Q: What surface of the target does the binder cover?

A: It covers a mostly helical, largely nonpolar surface, dotted with charged side chains, on a winged helix-turn-helix transcriptional regulator from a Lentisphaerota bacterium. All structures and binding outcomes here are predictions, with no laboratory measurement behind them.

Q: The target's sequence is: MNKTTTTELEHTWQQVMRLADSFNKCGKSDLPSRIPLSQLRVVGVIYERHPHGVMLKEIASELNLTPGAISQTVDILVREKLVERTTSPADRRAILLRPTAMGLELKEQHIAEINNMMSKITQNIPAEDFAVFSKVLDTLQAEITELQRTKQMMDQ

The starting design, a minibinder of 94 residues, is: MIFFLYLGYLLLIGFKLLVARGSGGDTKEIMKKILRVLDSIIDIFEEDDDLSEEDEEILEELYEIKEEMEYYYYYYLFLYASEEYRRRVRRRRQ

Modelled complex:
Amino acid sequence: MNKTTTTELEHTWQQVMRLADSFNKCGKSDLPSRIPLSQLRVVGVIYERHPHGVMLKEIASELNLTPGAISQTVDILVREKLVERTTSPADRRAILLRPTAMGLELKEQHIAEINNMMSKITQNIPAEDFAVFSKVLDTLQAEITELQRTKQMMDQ
Amino acid sequence: MIFFLYLGYLLLIGFKLLVARGSGGDTKEIMKKILRVLDSIIDIFEEDDDLSEEDEEILEELYEIKEEMEYYYYYYLFLYASEEYRRRVRRRRQ
Repeated sequence: MNKTTTTELEHTWQQVMRLADSFNKCGKSDLPSRIPLSQLRVVGVIYERHPHGVMLKEIASELNLTPGAISQTVDILVREKLVERTTSPADRRAILLRPTAMGLELKEQHIAEINNMMSKITQNIPAEDFAVFSKVLDTLQAEITELQRTKQMMDQ
Repeated sequence: MIFFLYLGYLLLIGFKLLVARGSGGDTKEIMKKILRVLDSIIDIFEEDDDLSEEDEEILEELYEIKEEMEYYYYYYLFLYASEEYRRRVRRRRQ
């Protein structure tokens, strides 16, 4: 069973590589101006919590970074008007970080650009094929869990 | 070892498709599972003390795939964070 499909597996993986290469070329030309990953990490945490504000120490803890590193990034985001500082209603000495109105508008623009590109890619993928892909992910998760277990046993 | 690179790209494609589908169901949980799988693949390479030059190049590509996944993960958080007002912000025109 597992050996008669070797050539088919090689062909399939070559197709995956061709698809990935095509996807990278398409993505490069259609991506909006990217903010740096360091800024995106902080923005992502803050925007996920909207409308609830986030303290600097909570962001640092979630990202496993120092408060100093996060503070510098927050200063940049405030200057660029993606994030604003406000005071906590529960404790006026606590500073909360929240999205700005301009940042929320930029978010809407980015969603529109992503939807335009991905709608062209996904419009011919029937729901049935997407469900199969989801089941493949379940299988991959199970196999990787087993690899992790086997690897841990070998390390002992 | 080239098999793990192909798997990395398949996982990245899946990650991007999850962003395109939006904040439904357990999208964030599935993204975290995919990242965990990729980390486990990378660990296999990193624990090998004697990687060939070819395998070192594969490892560098896996790091690039991981960085791209992290970008899309936090981009997803940015895009789909407020569920109360999240409506497909731009409704499709009929």

How do they meet?

A: The binder's first helix lies against target residues including Trp13, Val16 and Phe23, and its second touches the target's Leu137 and Gln141. Its third sets aromatic rings against the target's Leu40, Tyr47 and His110. This design is the first incumbent, the best so far, on which edits are made and against which they are judged.

Q: The first round puts glutamate in place of Asp43 and aspartate in place of Glu47, both on the binder's second helix. What happens?

A: Predicted affinity holds level, so neither edit is kept. Neither original residue has a stable partner. The longer Glu43 forms a hydrogen bond to the target's Gln148, while Asp47 only grazes its Lys151. Such polar contacts may gain little over contact with water.

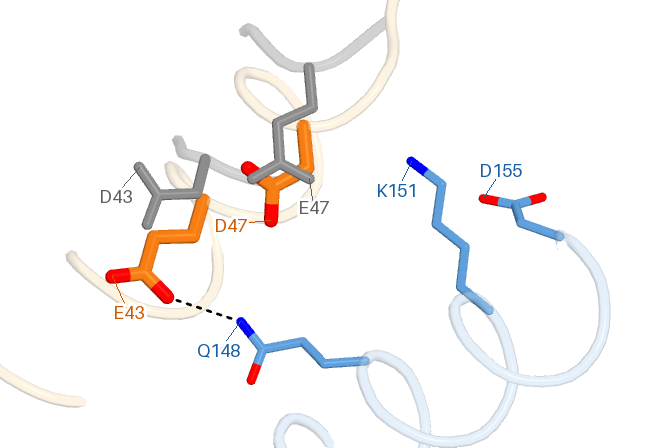
Glutamate in place of Asp43 and aspartate in place of Glu47, with old side chains gray, new ones orange, and the target's Gln148, Lys151 and Asp155 blue. The close-ups each come from a single predicted structure, whose polar contacts are dashed; the description keeps to bonds found in a majority of the models.

Q: What about methionine in place of Phe3 on the binder's first helix, with phenylalanine in place of Leu79 on its third?

A: The pair ties with the incumbent and is dropped. Met3 gives up the contact Phe3 has with the target's Trp13. Phe79 keeps leucine's partners, the target's His110 and Ile111, and adds Lys107, which the binder's Phe78 lets go. The effects may cancel, or both may be small.

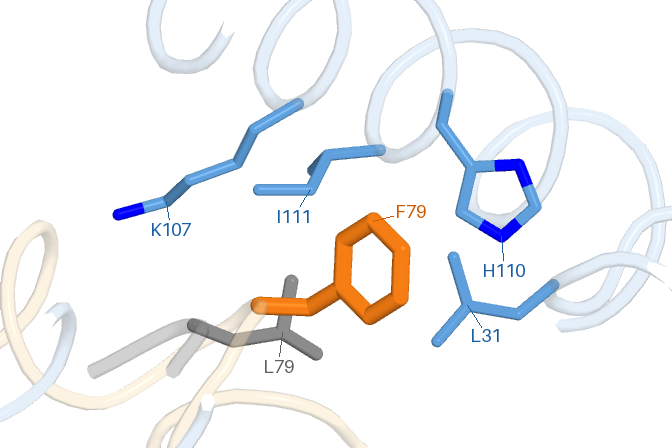
Phenylalanine in place of Leu79, beside the target's Lys107, His110 and Ile111.

Q: And glutamate in place of Asp43, together with glutamine in place of Glu70 on the binder's third helix?

A: There is no clear predicted gain or loss, and the incumbent stays. Glu43 only brushes the target's Gln148. Neutral Gln70 loses the salt bridge to the target's Arg41 and scarcely reaches its Leu37, while the binder's Tyr85 picks up the target's His52. That salt bridge appears dispensable.

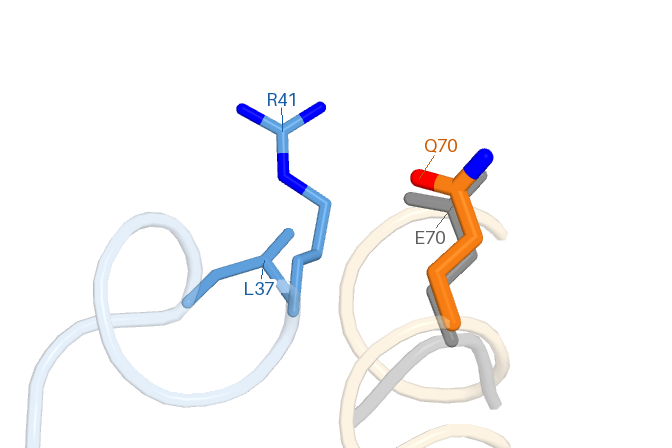
Glutamine in place of Glu70, with the target's Leu37 and Arg41.

Q: How does leucine in place of Val37, on the binder's second helix, fare?

A: It comes out about even by the score and is set aside. Valine rests against the target's Gln141; the longer leucine also reaches Leu140 and Ile144, and a backbone hydrogen bond to Gln141 appears. The contacts don't explain why this brings no advantage.

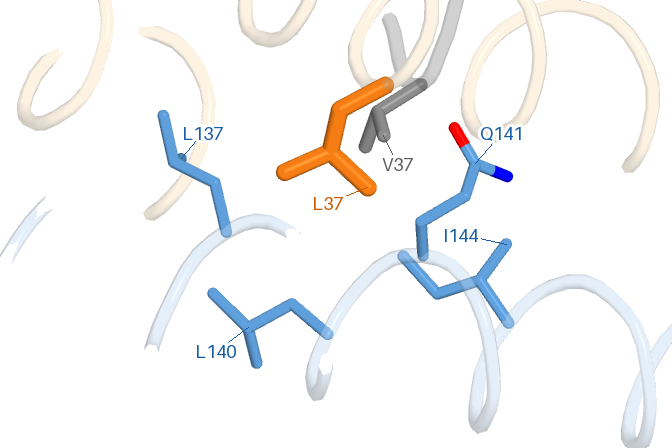
Leucine in place of Val37, among the target's Leu137, Leu140, Gln141 and Ile144.

Q: What comes of isoleucine in place of Leu10 on the binder's first helix, plus aspartate in place of Glu47?

A: Predicted binding hardly moves, so neither is adopted. Isoleucine, an isomer of leucine, meets the same target residues, Trp13 and Val16. Asp47 again skims the target's Lys151, and the binder's Lys16 slips off the target's Phe23.

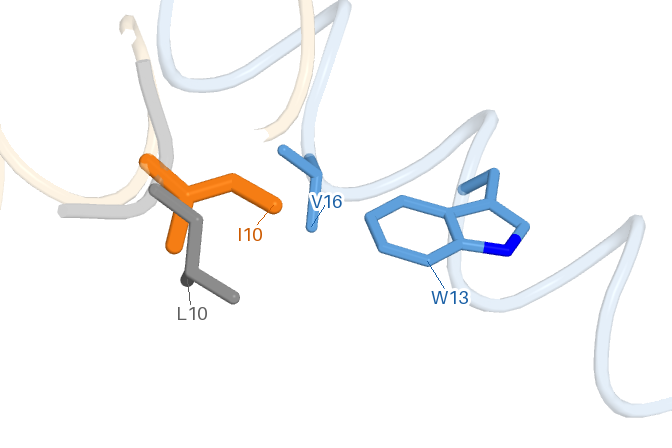
Isoleucine in place of Leu10, next to the target's Trp13 and Val16.

Q: What does the binder's glutamate in place of Asp43 do alone?

A: It leaves predicted affinity much as it is, and the incumbent stands. Like aspartate, it finds no lasting partner here, so the hydrogen bond of the first round looks unreliable. Elsewhere, the binder's Glu83 comes near the target's similarly charged Glu108.

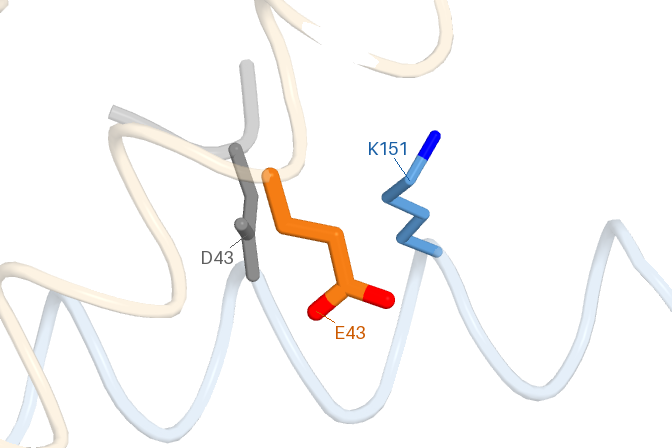
Glutamate in place of Asp43, shown with the target's Lys151.

Q: This round has alanine in place of Tyr75, on the binder's third helix. What is the result?

A: The variant is predicted to bind about as tightly as the incumbent, which remains. Tyrosine lies against the target's Leu40, His110 and Ile114 and hydrogen bonds to His110. Alanine's methyl group hardly reaches Leu40, and the binder's Tyr71 loses the target's Leu37. The contacts leave this tolerance unexplained.

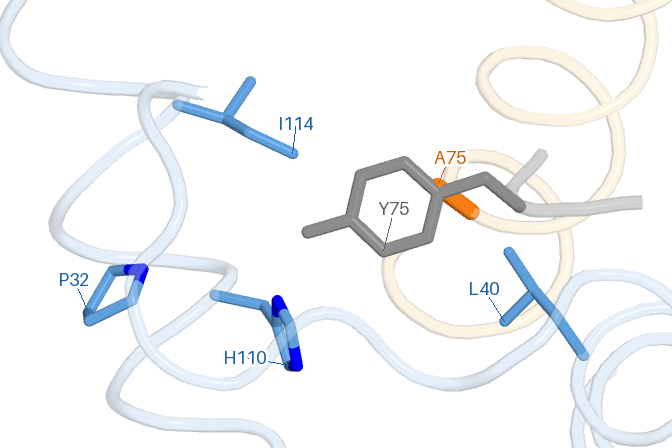
Alanine in place of Tyr75, facing the target's Pro32, Leu40, His110 and Ile114.

Q: And isoleucine in place of Phe78, on the same binder helix?

A: By the score it is a draw, so phenylalanine stays. Both touch the target's Val43 and Tyr47, but isoleucine exchanges its Lys107 for Leu40 and Gly44. The binder's Leu79 gains the target's Ile114, while the binder's Tyr75 parts from the target's His110. A branched nonpolar side chain seems able to stand in for the ring.

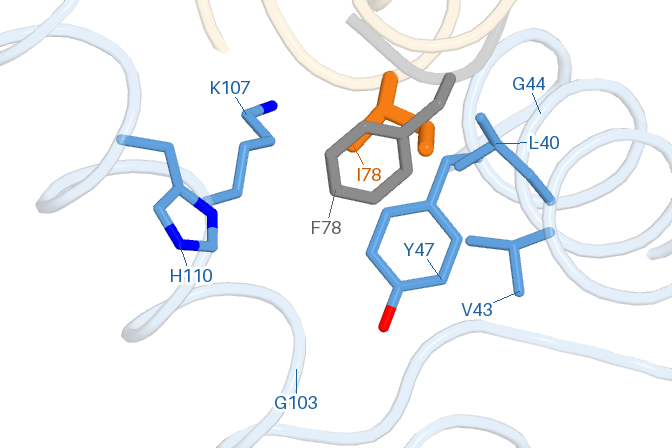
Isoleucine in place of Phe78, near the target's Leu40, Val43, Gly44, Tyr47 and Lys107.

Q: What follows from serine in place of Ala20 on the binder's first helix and lysine in place of Tyr74 on its third?

A: Predicted affinity falls, and both edits are discarded. In the incumbent, Ala20 touches the target's Met118, and Tyr74 lies across its Leu40, Arg41 and Leu63. The variant cannot be placed reliably on the target, so its contacts are unknown. Lysine would remove a broad ring and bring positive charge toward Arg41, and serine would put a hydroxyl by nonpolar Met118. Either could be responsible.

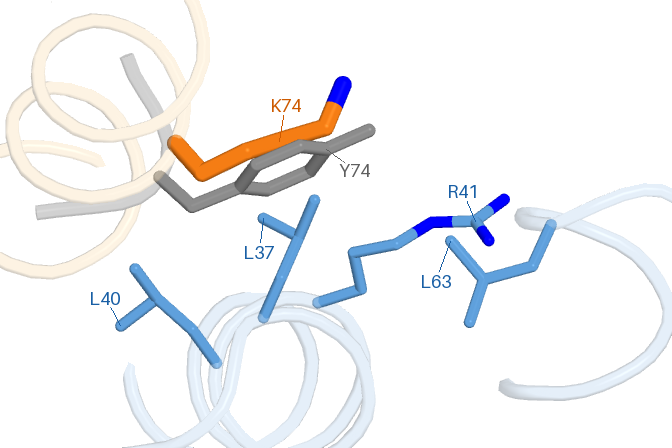
Lysine in place of Tyr74, with the target's Leu37, Leu40, Arg41 and Leu63.

Q: What about phenylalanine in place of Leu10 on the binder's first helix, and phenylalanine in place of Tyr80 on its third?

A: This design is predicted to bind more tightly and becomes the incumbent, carrying both edits forward. Leu10 meets the target's Trp13 and Val16, whereas Phe10 meets its Val16 and Phe133, spanning distant parts of the target's sequence. Tyr80 has no settled contact, but Phe80, lacking the hydroxyl, rests on the target's Ile111. Both plausibly bury more nonpolar surface, though the credit cannot be divided.

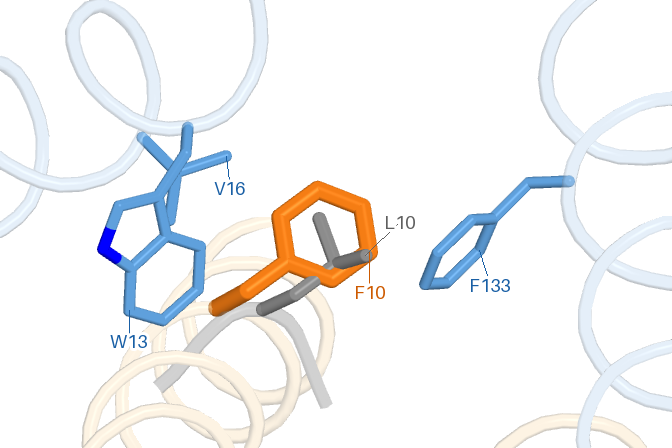
Phenylalanine in place of Leu10, beside the target's Trp13, Val16 and Phe133.

Q: How does leucine in place of Tyr6, on the binder's first helix, compare?

A: It roughly matches the new incumbent in predicted affinity and is not retained. Leucine covers the target's Trp13 and Met17 as tyrosine does, suggesting that nonpolar bulk suffices here. Elsewhere, the binder's Phe80 adds the target's Ile114, and the binder's Glu83 hydrogen bonds to the target's His52.

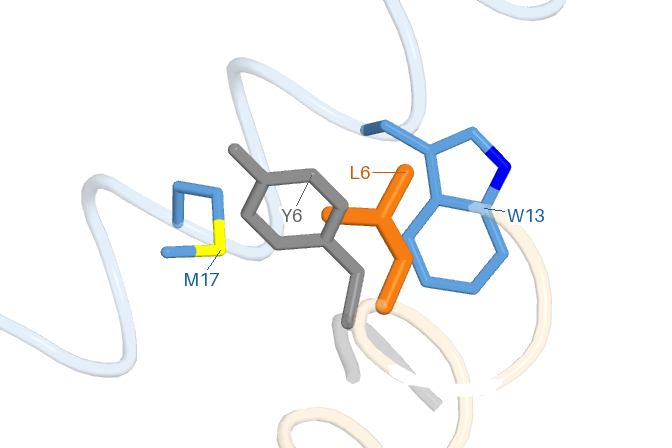
Leucine in place of Tyr6, alongside the target's Trp13 and Met17.

Q: And arginine in place of Ile44 with leucine in place of Glu47, on the binder's second helix?

A: Predicted binding is essentially unchanged, and so the incumbent holds. Ile44 leans on the target's Gln148, while arginine only grazes that residue and Leu147. Leu47 loses glutamate's faint touch on the target's Gln152. The binder's Ser40 gains the target's Ile144, but the binder's Asp48 loses a salt bridge to the target's Lys151, and the binder's Ala81 leaves the target's Glu48. The edited stretch seems to contribute little.

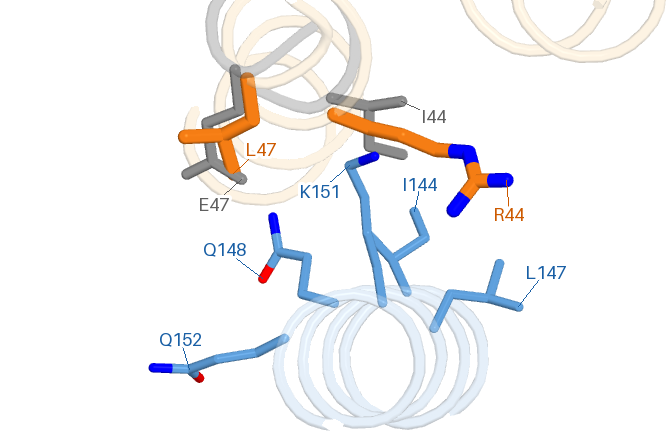
Arginine in place of Ile44 and leucine in place of Glu47, near the target's Leu147, Gln148, Lys151 and Gln152.

Q: What happens with asparagine in place of Leu11 on the binder's first helix and glutamate in place of Leu79 on its third?

A: The result is a large predicted loss, and neither edit survives. Leu79 contacts the target's Lys107, His110 and Ile111; glutamate keeps only Ile111. Leu11 lightly touches the target's Leu137, and asparagine brushes both Leu137 and Leu140. The binder's Asp48 loses its salt bridge, and new packing by its Leu17, Ser40 and Tyr75 does not compensate. Polar groups probably pay to shed water beside these nonpolar residues, but neither edit can be blamed alone.

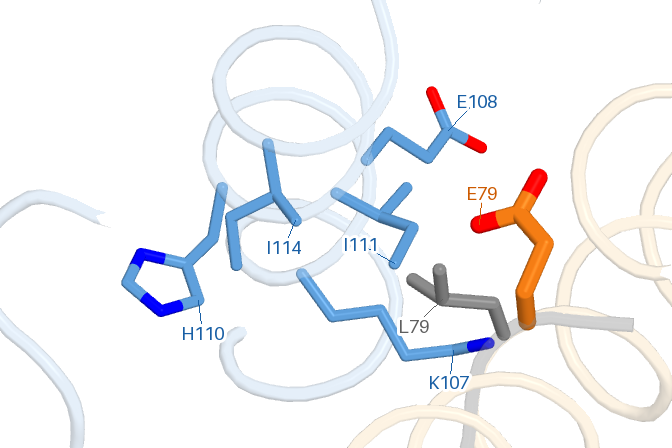
Glutamate in place of Leu79, among the target's Lys107, Glu108, His110, Ile111 and Ile114.

Q: What does the binder's tyrosine in place of Ala20 do alongside leucine in place of Val37?

A: Together they are predicted to boost binding, and both enter the incumbent. Tyr20 meets the target's Met118 as alanine does, but offers a much broader surface. The binder's Leu37 keeps valine's contacts with the target's Gln141 and adds its Leu140 and Ile144. The binder's Phe4 takes over from its Ile41 against Ile144. The binder's Lys16 gains a salt bridge to the target's Asp30, though the binder's Glu84 nears the target's like-charged Glu108. Leucine alone makes no clear difference on the starting design, which points to tyrosine or the combination, but the backgrounds differ.

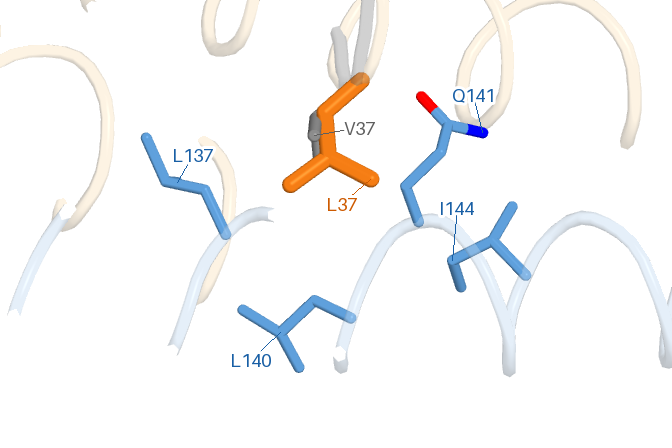
Leucine in place of Val37, with the target's Leu137, Leu140, Gln141 and Ile144.

Q: How does phenylalanine in place of Val19, on the binder's first helix, fare?

A: Predicted affinity rises, and the edit is kept. Valine makes no consistent contact, whereas the ring reaches the target's Leu31, in a loop, and Ile114, in a helix. The binder's Tyr20 now meets Ile114 too. As the only edit, Phe19 earns the credit, probably by covering nonpolar surface that valine is too short to reach. The predicted gain comes even though the binder's Phe4 contact, Lys16 salt bridge and Leu37 backbone hydrogen bond disappear.

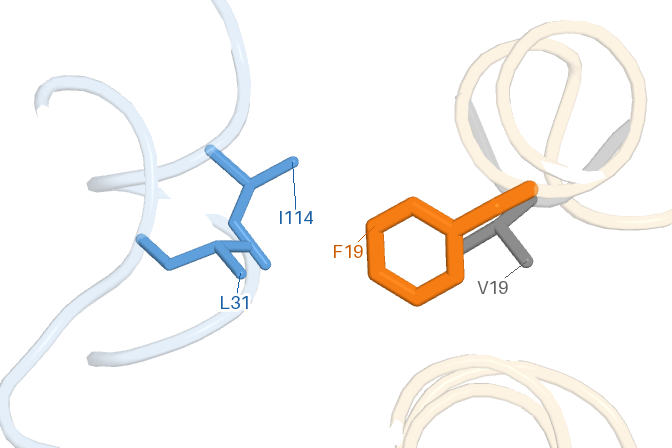
Phenylalanine in place of Val19, beside the target's Leu31 and Ile114.

Q: Which design is best overall?

A: The one carrying Phe10, Phe19, Tyr20, Leu37 and Phe80 is best. It is far superior to the start by the score, and its interface is predicted with confidence. Its sequence is: MIFFLYLGYFLLIGFKLLFYRGSGGDTKEIMKKILRLLDSIIDIFEEDDDLSEEDEEILEELYEIKEEMEYYYYYYLFLFASEEYRRRVRRRRQ

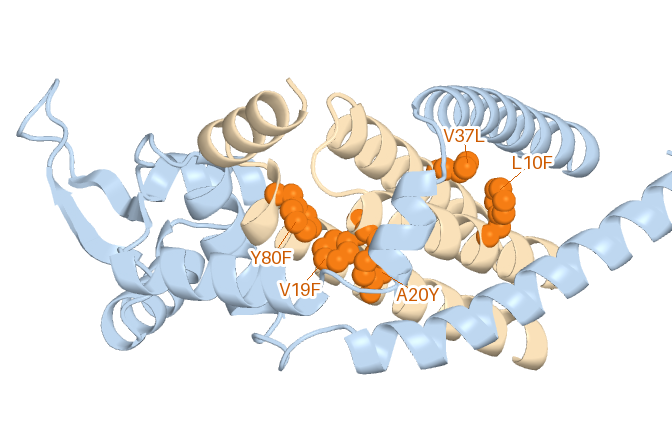
The whole final complex, with the target pale blue, the binder pale orange and the side chains that differ from the start as orange spheres.

Q: So what does this target want from a binder?

A: The predictions favor large nonpolar side chains that reach its hydrophobic patches. The clearest case is the binder's Phe19, against the target's Leu31 and Ile114. Supported only as pairs are Phe10 by the target's Val16 and Phe133 with Phe80 on its Ile111, and Tyr20 on its Met118 with Leu37 by its Leu140 and Ile144.

On the binder's third helix, they favor keeping Tyr74 over the target's Leu40 and Arg41, and leucine or phenylalanine at position 79. Binder positions 6 and 78 accept aliphatic side chains as well as rings, and position 75 tolerates alanine. Reworking charges at binder positions 43, 44, 47 and 70 brings no predicted benefit. What they disfavor is polar or charged side chains on the nonpolar contact surface, as in the binder's Ser20 with Lys74 and, most of all, Asn11 with Glu79.